Biochemist: The target is a glycogen debranching enzyme N-terminal domain-containing protein from an unclassified Pseudoalteromonas, possibly just one domain of it: MKNLFDNYTSAFNHLDSTAIADNYVIPCAINDSDGKQVYTSYEYLKEKFTVNMESLKTLGYQSAKYKIIKTMPMGEGATAVDISWRVYTTASNIEFKCLYICHLTDLGWKIFSANVYLD

The starting antibody Fv, with each chain numbered sequentially, is: VH: EVQLVQSGAEVKKPGESLNISCKASGYTFTDYYIAWVRQLPGKGLEWMGIINPDNGWIRYSPSFQGQVTISADKSISTAYLQWRSLKASDSAVYYCARYSSDITGFDLWGRGTLVTVSS VL: QSVLTQPPSVSGAPGQRVTISCAGSSSGNFSRYSIYWYQQLPGTAPKLLIYGNDKRPSGVPDRFSGSKSGTSASLAITGLQAEDEADYYCQSIKLSFSFDTVFGTGTKVTVL

Modelled complex:
């Protein structure tokens, strides 16, 4: 889990929408500031993250950090991971939490769903 | 001198097209975003949308999505606001404003373009 | 936030302090927003007064100050002067991966 989210965070720190999307399986489900969406192609997912990264640039994006709140194994091939995010920007810091369902694939652990939530 | 120079006042009829312009001078055009803001007669400010002239990324306000087209020509440091078919309710002053991600605010404004749409 | 509500007008005598409130239409959680203030003198374009909740751009007098709480934001003008007679707008910028911004309804400041 830490390797997955370290890679995911590194991709965000480089504003690399391709590298961000590579951490997901297709299809995947994301509930975030864009609403509840299912991405059935890699190209649509990459485009979503490209738009998100441009929006983040408008805020003067600097870096992101995460902390694992809790990990819950779901058998041998799936894990729920609850994560606290802090995104540093010139506008102000963005803080939110996200519950991820991750699946073990031939290419390692990948994100199947992401569910952003606020306290 | 750092400025945004907007095209002159327009008098139009309903159903006509319109393209108004905003020319930047005195700074590197592609380093900043350009936004468009409407002010109806005797009313407040309404954000219409924003463009990154460097890569063409655009974000519209939900209220204006599909109602106008925002564009930029970086070779002449100019942003545009376009209507396919004007309505009488489009009569307003339209401002262009520079958005700086360093302060995340609209730090430079054009003088406005008065658009009058009447029969 | 779909609407930012400001009082339609406030007034004060020269030298006095006036404040302008800015509140969201839902039970506002301004922790997800950064707040900005603009001055619009009669017949002119808006001018940025306050960015990032409480910061002044170069050239803005320190008698203008901004603040933000969890439910509202405020602009204060101390030492009120005749040239402060203008319309004032708050603006929120959403702190999210989907850029969005809204201007407030506007407040006319009258100097008595």
């Amino acid at each position: 889990m830490k390797n997955l989210f370290d890679n995911y965070t590194s991709a965000f720190n480089h504003l690399d929408s391709t590298a961000i999307a590579d951490n997901y399986v297709i299809p995947c489900a994301i509930n975030d500031s864009d609403g509840k969406q299912v991405y059935t192609s890699y190209e649509y997912l990459k485009e979503k993250f490209t738009v998100n990264m441009e929006s983040l640039k408008t805020l003067g994006y600097q870096s992101a950090k995460y902390k694992i709140i809790k990990t819950m194994p779901m058998g041998e091939g799936a894990t729920a991971v609850d994560i606290s995010w802090r995104v540093y920007t010139t506008a102000s810091n963005i803080e939110f939490k996200c519950l991820y369902i991750c699946h073990l694939t031939d290419l390692g652990w990948k994100i199947f769903s992401a569910n952003v939530y606020l306290d | 001198e750092v400025q945004l120079v907007q095209s002159g006042a327009e008098v139009k009829k309903p159903g006509e097209s319109l393209n108004i312009s905003c020319k930047a001078s005195g700074y590197t055009f592609t380093d900043y975003y350009i936004a468009w803001v409407r002010q109806l007669p005797g009313k407040g400010l309404e954000w219409m949308g924003i463009i990154n002239p460097d890569n063409g990324w655009i974000r519209y306000s939900p209220s204006f999505q599909g109602q106008v087209t925002i564009s930029a020509d970086k070779s002449i440091s100019t942003a545009y606001l376009q209507w396919r078919s004007l309505k009488a309710s489009d009569s307003a002053v339209y401002y262009c404003a520079r958005y700086s991600s360093d302060i995340t605010g609209f730090d430079l404004w054009g003088r406005g373009t008065l658009v009058t749409v009447s029969s | 936030q779909s609407v930012l509500t400001q009082p339609p007008s406030v007034s004060g005598a020269p030298g006095q302090r006036v404040t302008i409130s800015c509140a969201g239409s839902s039970s506002g959680n301004f922790s997800r927003y950064s707040i900005y203030w603009y001055q619009q003198l009669p017949g002119t374009a808006p001018k940025l007064l306050i960015y990032g909740n409480d910061k002044r751009p170069s050239g803005v007098p320190d008698r203008f100050s901004g603040s933000k709480s969890g439910t509202s934001a405020s602009l204060a003008i101390t030492g009120l002067q005749a040239e402060d007679e203008a319309d004032y707008y708050c603006q929120s910028i959403k702190l999210s991966f989907s850029f969005d911004t809204v201007f407030g309804t506007g407040t006319k400041v009258t100097v008595l």

Structural biologist: All structures and changes in binding here are computed predictions, not laboratory measurements.

Biochemist: How does heavy-chain Y33Q + T104S + light-chain S96L + F97W fare?

Structural biologist: It ranks far worse than the starting design, our baseline, and cannot be placed reliably on the target. In the baseline, light-chain F97 sits in a largely hydrophobic pocket formed by the target's F12, N52, M53, L56, V87 and F96. Tryptophan may be too bulky there, though the other substitutions could share the blame.

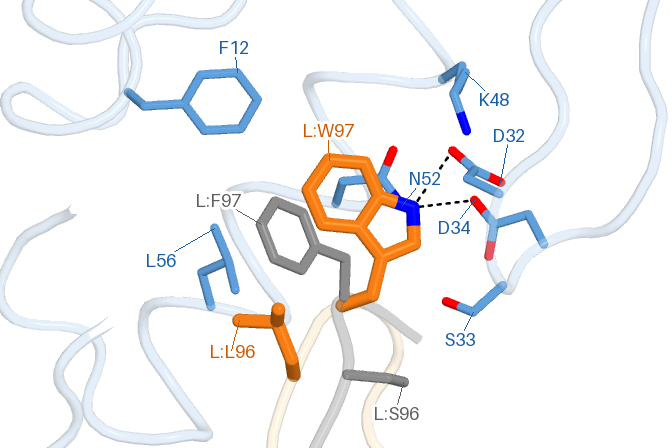
Light-chain F97W and S96L near target F12, S33, N52 and L56, with old side chains gray, new ones orange and target residues blue. In every panel, a dashed line is a polar contact in that particular model; the description keeps to bonds found in a majority of the models.

Biochemist: What about heavy-chain N55H + W57Y + light-chain S98L + F99H?

Structural biologist: The calculation strongly disfavors it and finds no dependable pose. Baseline heavy-chain N55 hydrogen-bonds to target E54, and light-chain S98 to target S33 and D34, bonds that a leucine side chain cannot make. The aromatic substitutions also alter rings lying against target S55 and T58.

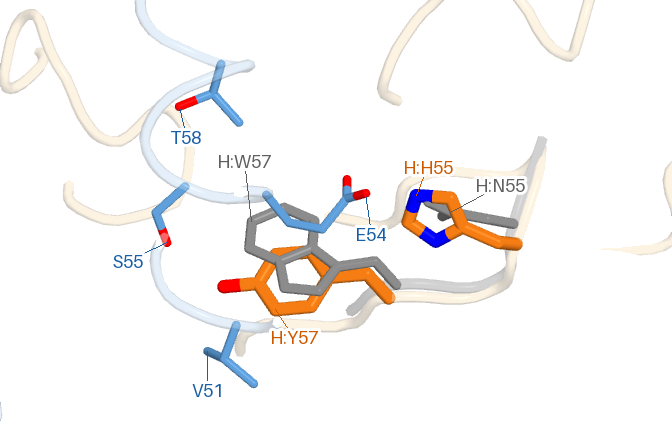
Heavy-chain W57Y and N55H, overlaid on the baseline pose, beside target V51, E54, S55 and T58.

Biochemist: And heavy-chain N55F + S101H + light-chain L95A + S98K?

Structural biologist: It comes out far behind, with its placement uncertain. Phenylalanine cannot replace heavy-chain N55's hydrogen bond, and alanine shortens light-chain L95, which rests on target A91 and S92. Histidine may also crowd the spot where heavy-chain S101 meets target T58.

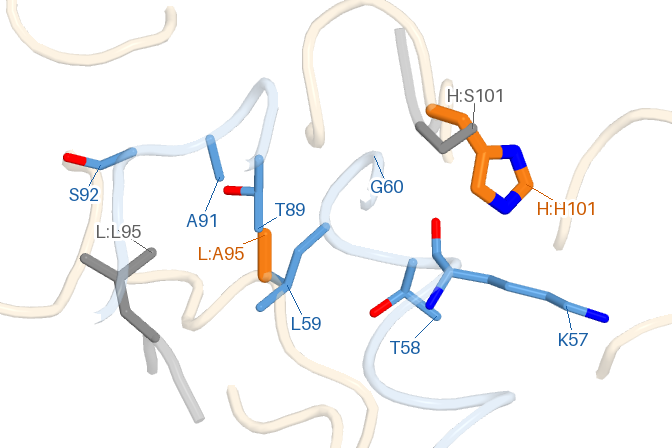
Heavy-chain S101H and light-chain L95A, overlaid on the baseline pose, near target T58, L59, A91 and S92.

Biochemist: What happens with heavy-chain N55D + S101Y + light-chain F97L?

Structural biologist: Binding is predicted to be much weaker, and no trustworthy arrangement emerges. Aspartate would put a negative charge beside target E54, while leucine might underfill the pocket that holds light-chain F97. Their effects cannot be separated from the added bulk at heavy-chain 101.

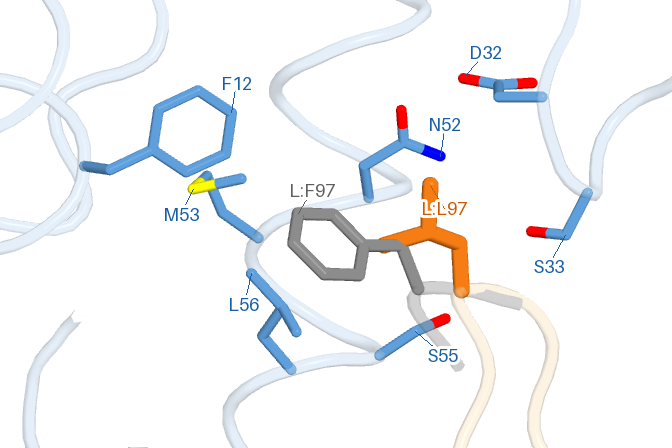
Light-chain F97L among target F12, N52, M53 and L56.

Biochemist: How about heavy-chain Y33M + N55K + light-chain S98G?

Structural biologist: This ranks far worse, without a credible docked structure. Lysine might seem suited to target E54, but the candidate also gives up the heavy-chain Y33 ring against target T58 and the light-chain hydroxyl serving target S33 and D34.

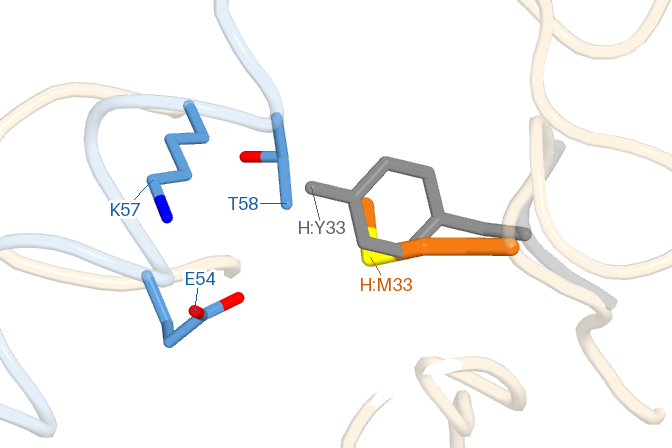
Heavy-chain Y33M, overlaid on the baseline pose, near target E54, K57 and T58.

Biochemist: Where does heavy-chain W57F + Y99F + T104V land?

Structural biologist: About level with the baseline, which stays. Heavy-chain F57 lies against target V51 and E54, whereas tryptophan covers E54, S55 and T58. Heavy-chain F99 still touches target T58 but lacks the hydroxyl that bonds to its backbone, and V104 keeps threonine's contacts with target L59 and A91. Heavy-chain Y33 gains a hydrogen bond to target E54, so gains and losses may cancel.

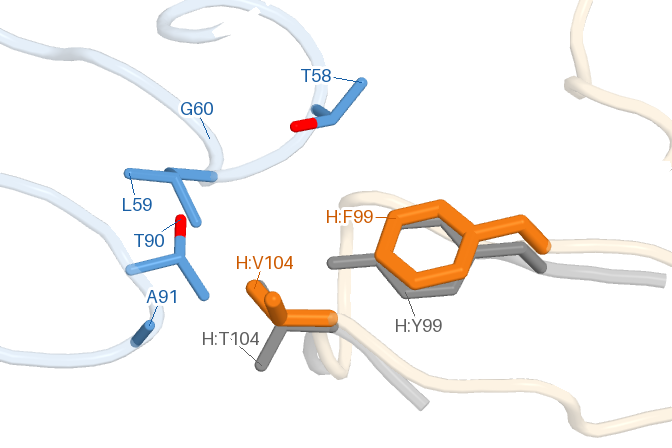
Heavy-chain T104V and Y99F beside target T58, L59, T90 and A91.

Biochemist: What of heavy-chain Y33F + Y99H + light-chain S98R?

Structural biologist: It falls far behind in the prediction, and its position is unresolved. Both heavy-chain tyrosines normally lie against target T58. Arginine could complement target D34 in charge, but may be too long for a site where serine bonds at close range.

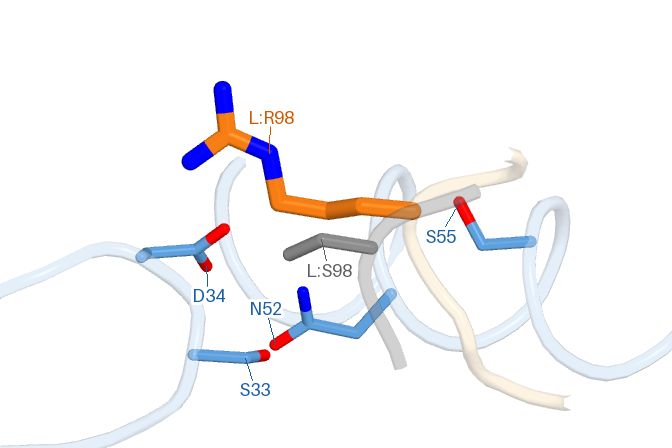
Light-chain S98R, overlaid on the baseline pose, near target S33, D34, N52 and S55.

Biochemist: And heavy-chain I58T + S101T + T104V + light-chain S98T?

Structural biologist: That ranks better and becomes the baseline. Heavy-chain V104 adds target T90 to its contacts with L59 and A91, and light-chain T98 preserves the hydrogen bonds to target S33 and D34. Heavy-chain T101 stays against target T58, while heavy-chain 58 has no stable contact before or after. Snugger packing may explain the gain, although hydrogen bonds from heavy-chain N52 to target E54 and from the heavy-chain 101 backbone to target T90 disappear. No single substitution can take the credit.

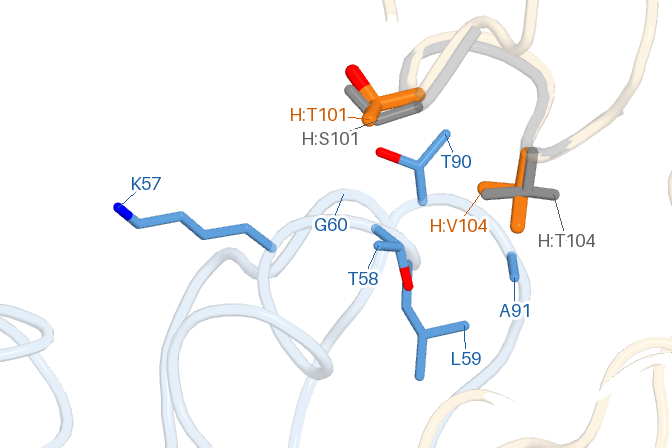
Heavy-chain T104V and S101T near target T58, L59, T90 and A91.

Biochemist: From there, what does heavy-chain Y99P + V104I + light-chain L95F do?

Structural biologist: It is heavily disfavored, with no reliable pose. Proline removes heavy-chain Y99's ring and hydrogen bond at target T58, and could distort CDR-H3. The other substitutions enlarge side chains already touching the target, including light-chain L95, which now rests on target I94.

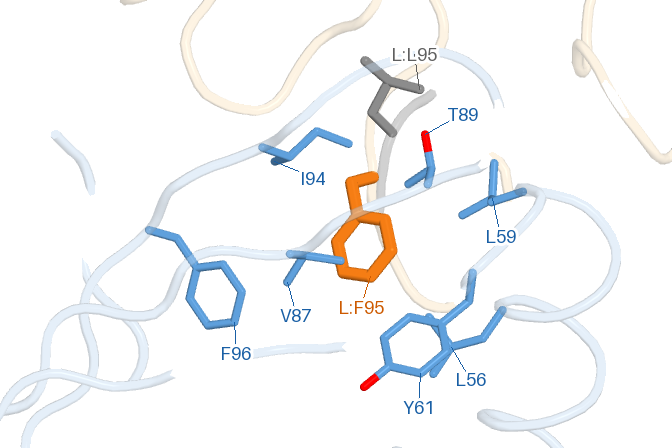
Light-chain L95F near target L56, L59, I94 and F96.

Biochemist: How does heavy-chain Y33L + Y99H + light-chain F97L + F99L compare?

Structural biologist: It is predicted to bind much more weakly, and the complex is poorly defined. Leucine replaces the ring in the target's pocket, along with heavy-chain Y33 and light-chain F99 beside target T58. I suspect that hydrophobicity without the aromatic shape is not enough.

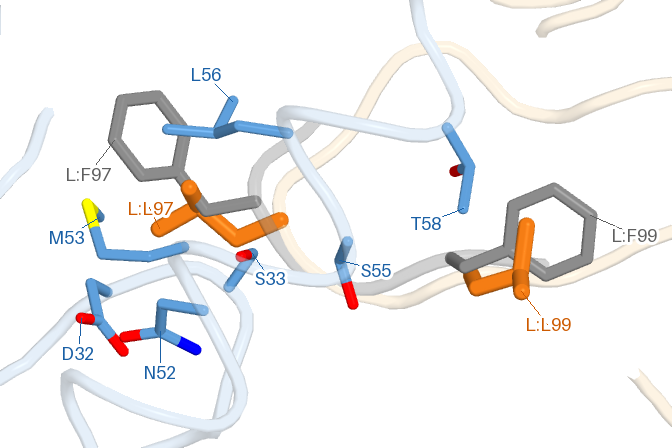
Light-chain F97L and F99L near target M53, S55, L56 and T58.

Biochemist: What about heavy-chain W57F + V104F + light-chain R32L + T98S?

Structural biologist: It comes out far behind, in a shifted pose. Heavy-chain F104 still meets target L59, T90 and A91, but its bulk may displace the antibody. Light-chain L32 loses arginine's contact with target L118, and S98 bonds to target D34 but not S33. Light-chain F97, though unchanged, loses touch with target F12 and M53.

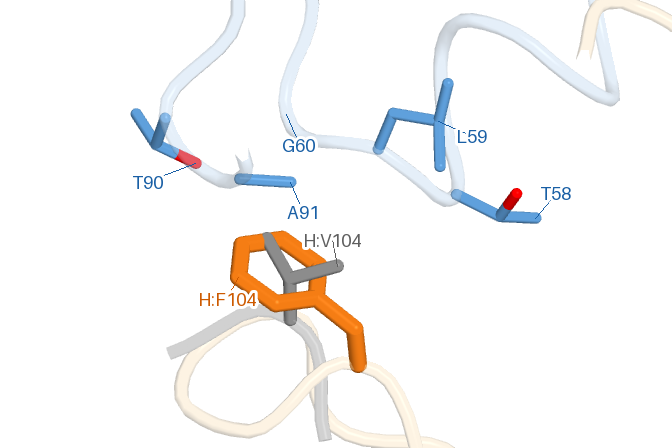
Heavy-chain V104F beside target L59, T90 and A91.

Biochemist: And heavy-chain Y99F + V104T + light-chain R32P + F97L?

Structural biologist: The ranking drops sharply, and no convincing pose remains. Heavy-chain F99 and T104 each appear in well-placed designs, so I suspect the light-chain substitutions more. Leucine shrinks the pocket residue, and proline replaces the arginine reaching target L118.

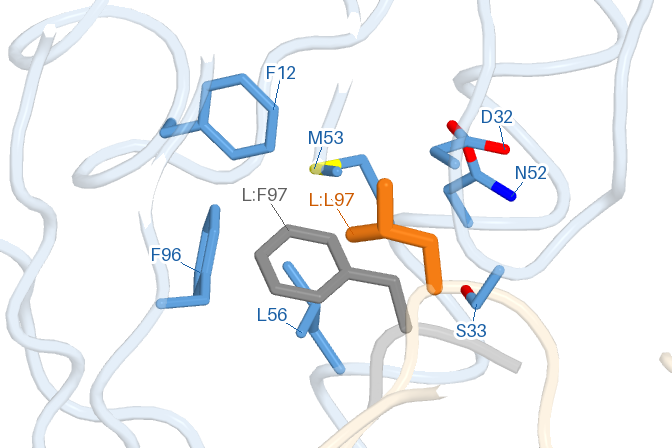
Light-chain F97L near target F12, M53, L56 and F96.

Biochemist: How does heavy-chain W57Y + Y99N + D102H + light-chain R32M do?

Structural biologist: It ranks far worse and cannot be positioned with confidence. Asparagine may be too short to reproduce heavy-chain Y99's contacts with target T58, and light-chain R32 is lost too. Heavy-chain D102 only grazes target T90, so its contacts explain little.

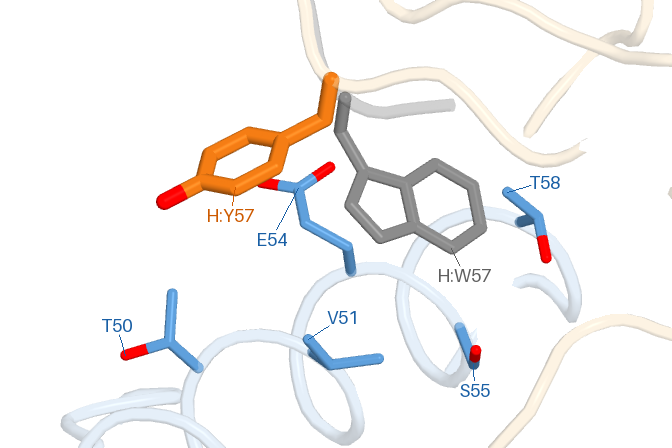
Heavy-chain W57Y near target V51, E54, S55 and T58.

Biochemist: What comes of heavy-chain D31S + W57F + Y99H?

Structural biologist: It is predicted to bind more tightly, and all three substitutions enter the baseline. Heavy-chain H99 keeps both the packing against target T58 and the hydrogen bond to its backbone, so histidine's earlier setbacks may reflect the accompanying substitutions. Heavy-chain F57 moves onto target V51 and E54, while position 31 has no lasting contact either way. Heavy-chain Y33 and N52 now bond to target E54, and the heavy-chain T101 backbone to target T90. That richer network may account for the gain, but no substitution is isolated.

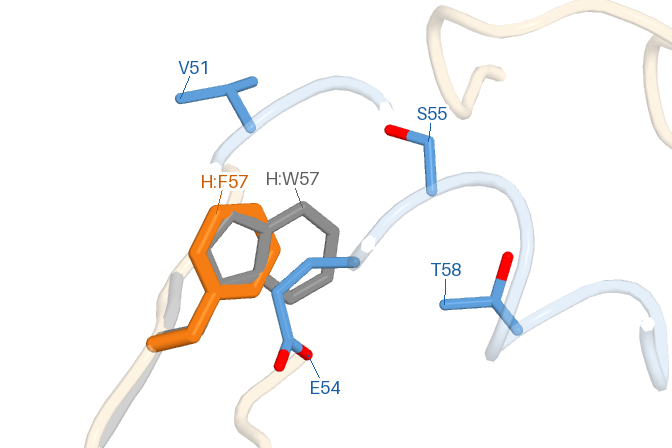
Heavy-chain W57F beside target V51, E54, S55 and T58.

Biochemist: What about light-chain R32N + S96N + F99Y?

Structural biologist: It ranks worse. Light-chain R32 in this baseline touches target L118 and hydrogen-bonds to the backbone of target E95, and the shorter asparagine does neither. Light-chain Y99 retains phenylalanine's contacts with target S55 and T58, and N96 settles against target S33. Losing arginine's reach is therefore the likeliest cause.

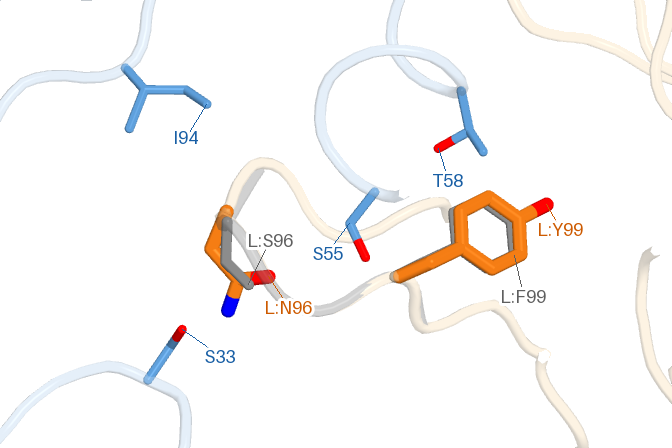
Light-chain F99Y and S96N near target S33, S55, T58 and I94.

Biochemist: And heavy-chain V104I + light-chain I93L + L95Y?

Structural biologist: The calculation disfavors it by a wide margin. Heavy-chain I104 keeps valine's partners, light-chain L93 presses closer to target L59, and light-chain Y95 trades target A91 for I94. Meanwhile light-chain F97 loses target M53 and V87, and heavy-chain T101 comes off target T58. Extra bulk may be unseating the pocket ring.

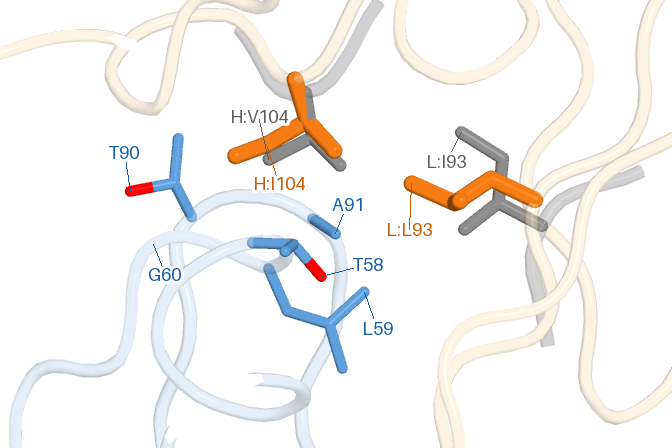
Heavy-chain V104I and light-chain I93L near target L59, T90 and A91.

Biochemist: How does heavy-chain N52D + N55L + V104A fare?

Structural biologist: It finishes far behind the baseline. Both asparagines' hydrogen bonds to target E54 vanish: heavy-chain D52 brings a like charge close to it, and L55 hardly reaches it. Heavy-chain A104 loses target T90, and T101 loses its hold on target T58 and T90. Repulsion and thinner packing probably both contribute.

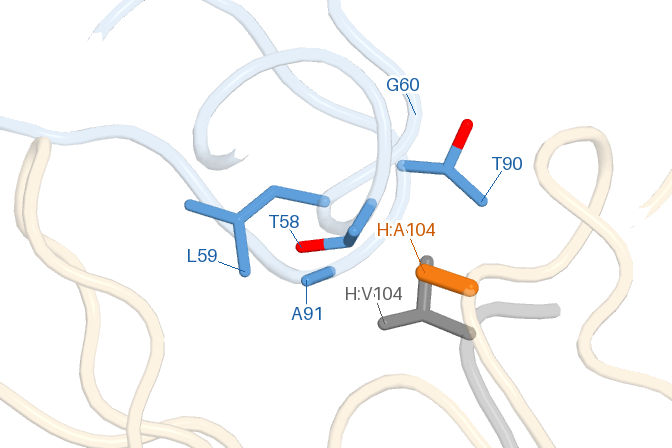
Heavy-chain V104A near target L59, T90 and A91.

Biochemist: Which design is best overall?

Structural biologist: The one carrying heavy-chain D31S + W57F + I58T + Y99H + S101T + T104V + light-chain S98T. It ranks far better than the start, with a moderately confident predicted interface. Its sequence is: VH: EVQLVQSGAEVKKPGESLNISCKASGYTFTSYYIAWVRQLPGKGLEWMGIINPDNGFTRYSPSFQGQVTISADKSISTAYLQWRSLKASDSAVYYCARHSTDIVGFDLWGRGTLVTVSS VL: QSVLTQPPSVSGAPGQRVTISCAGSSSGNFSRYSIYWYQQLPGTAPKLLIYGNDKRPSGVPDRFSGSKSGTSASLAITGLQAEDEADYYCQSIKLSFTFDTVFGTGTKVTVL

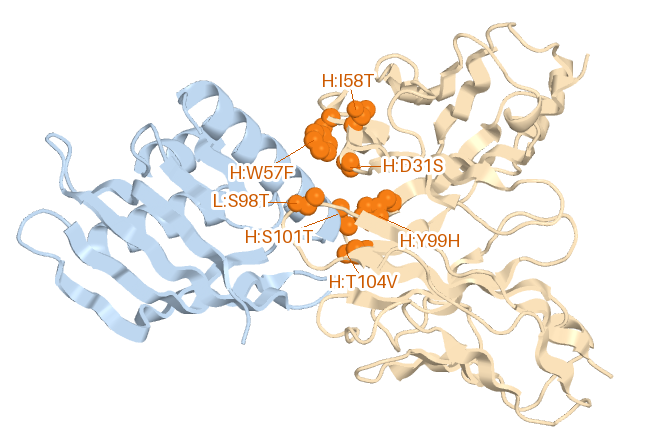
The final complex, with the target pale blue, the binder pale orange and side chains that differ from the start as orange spheres.

Biochemist: So what does this target want from a binder?

Structural biologist: The predictions favor phenylalanine at light-chain 97, seated in the target's hydrophobic pocket, with a small hydroxyl side chain at 98 for target S33 and D34. They favor light-chain R32 reaching target E95 and L118, and leucine at light-chain 95 against target A91 and S92.

On the target's helix, E54 suits neutral hydrogen-bond donors, namely heavy-chain Y33, N52 and N55, with F57 alongside. Target T58 suits rings: heavy-chain Y33, light-chain F99 and, at heavy-chain 99, a histidine or tyrosine that bonds to its backbone. Compact threonine and valine fit heavy-chain 101 and 104, beside target T58 to L59 and T90 to A91.

The calculation disfavors candidates that put negative charge near target E54, resize the pocket ring, remove the light-chain 98 hydroxyl or R32, or go larger than those preferred residues at heavy-chain 101, heavy-chain 104 or light-chain 95. Every candidate combines substitutions, so these preferences remain inferences.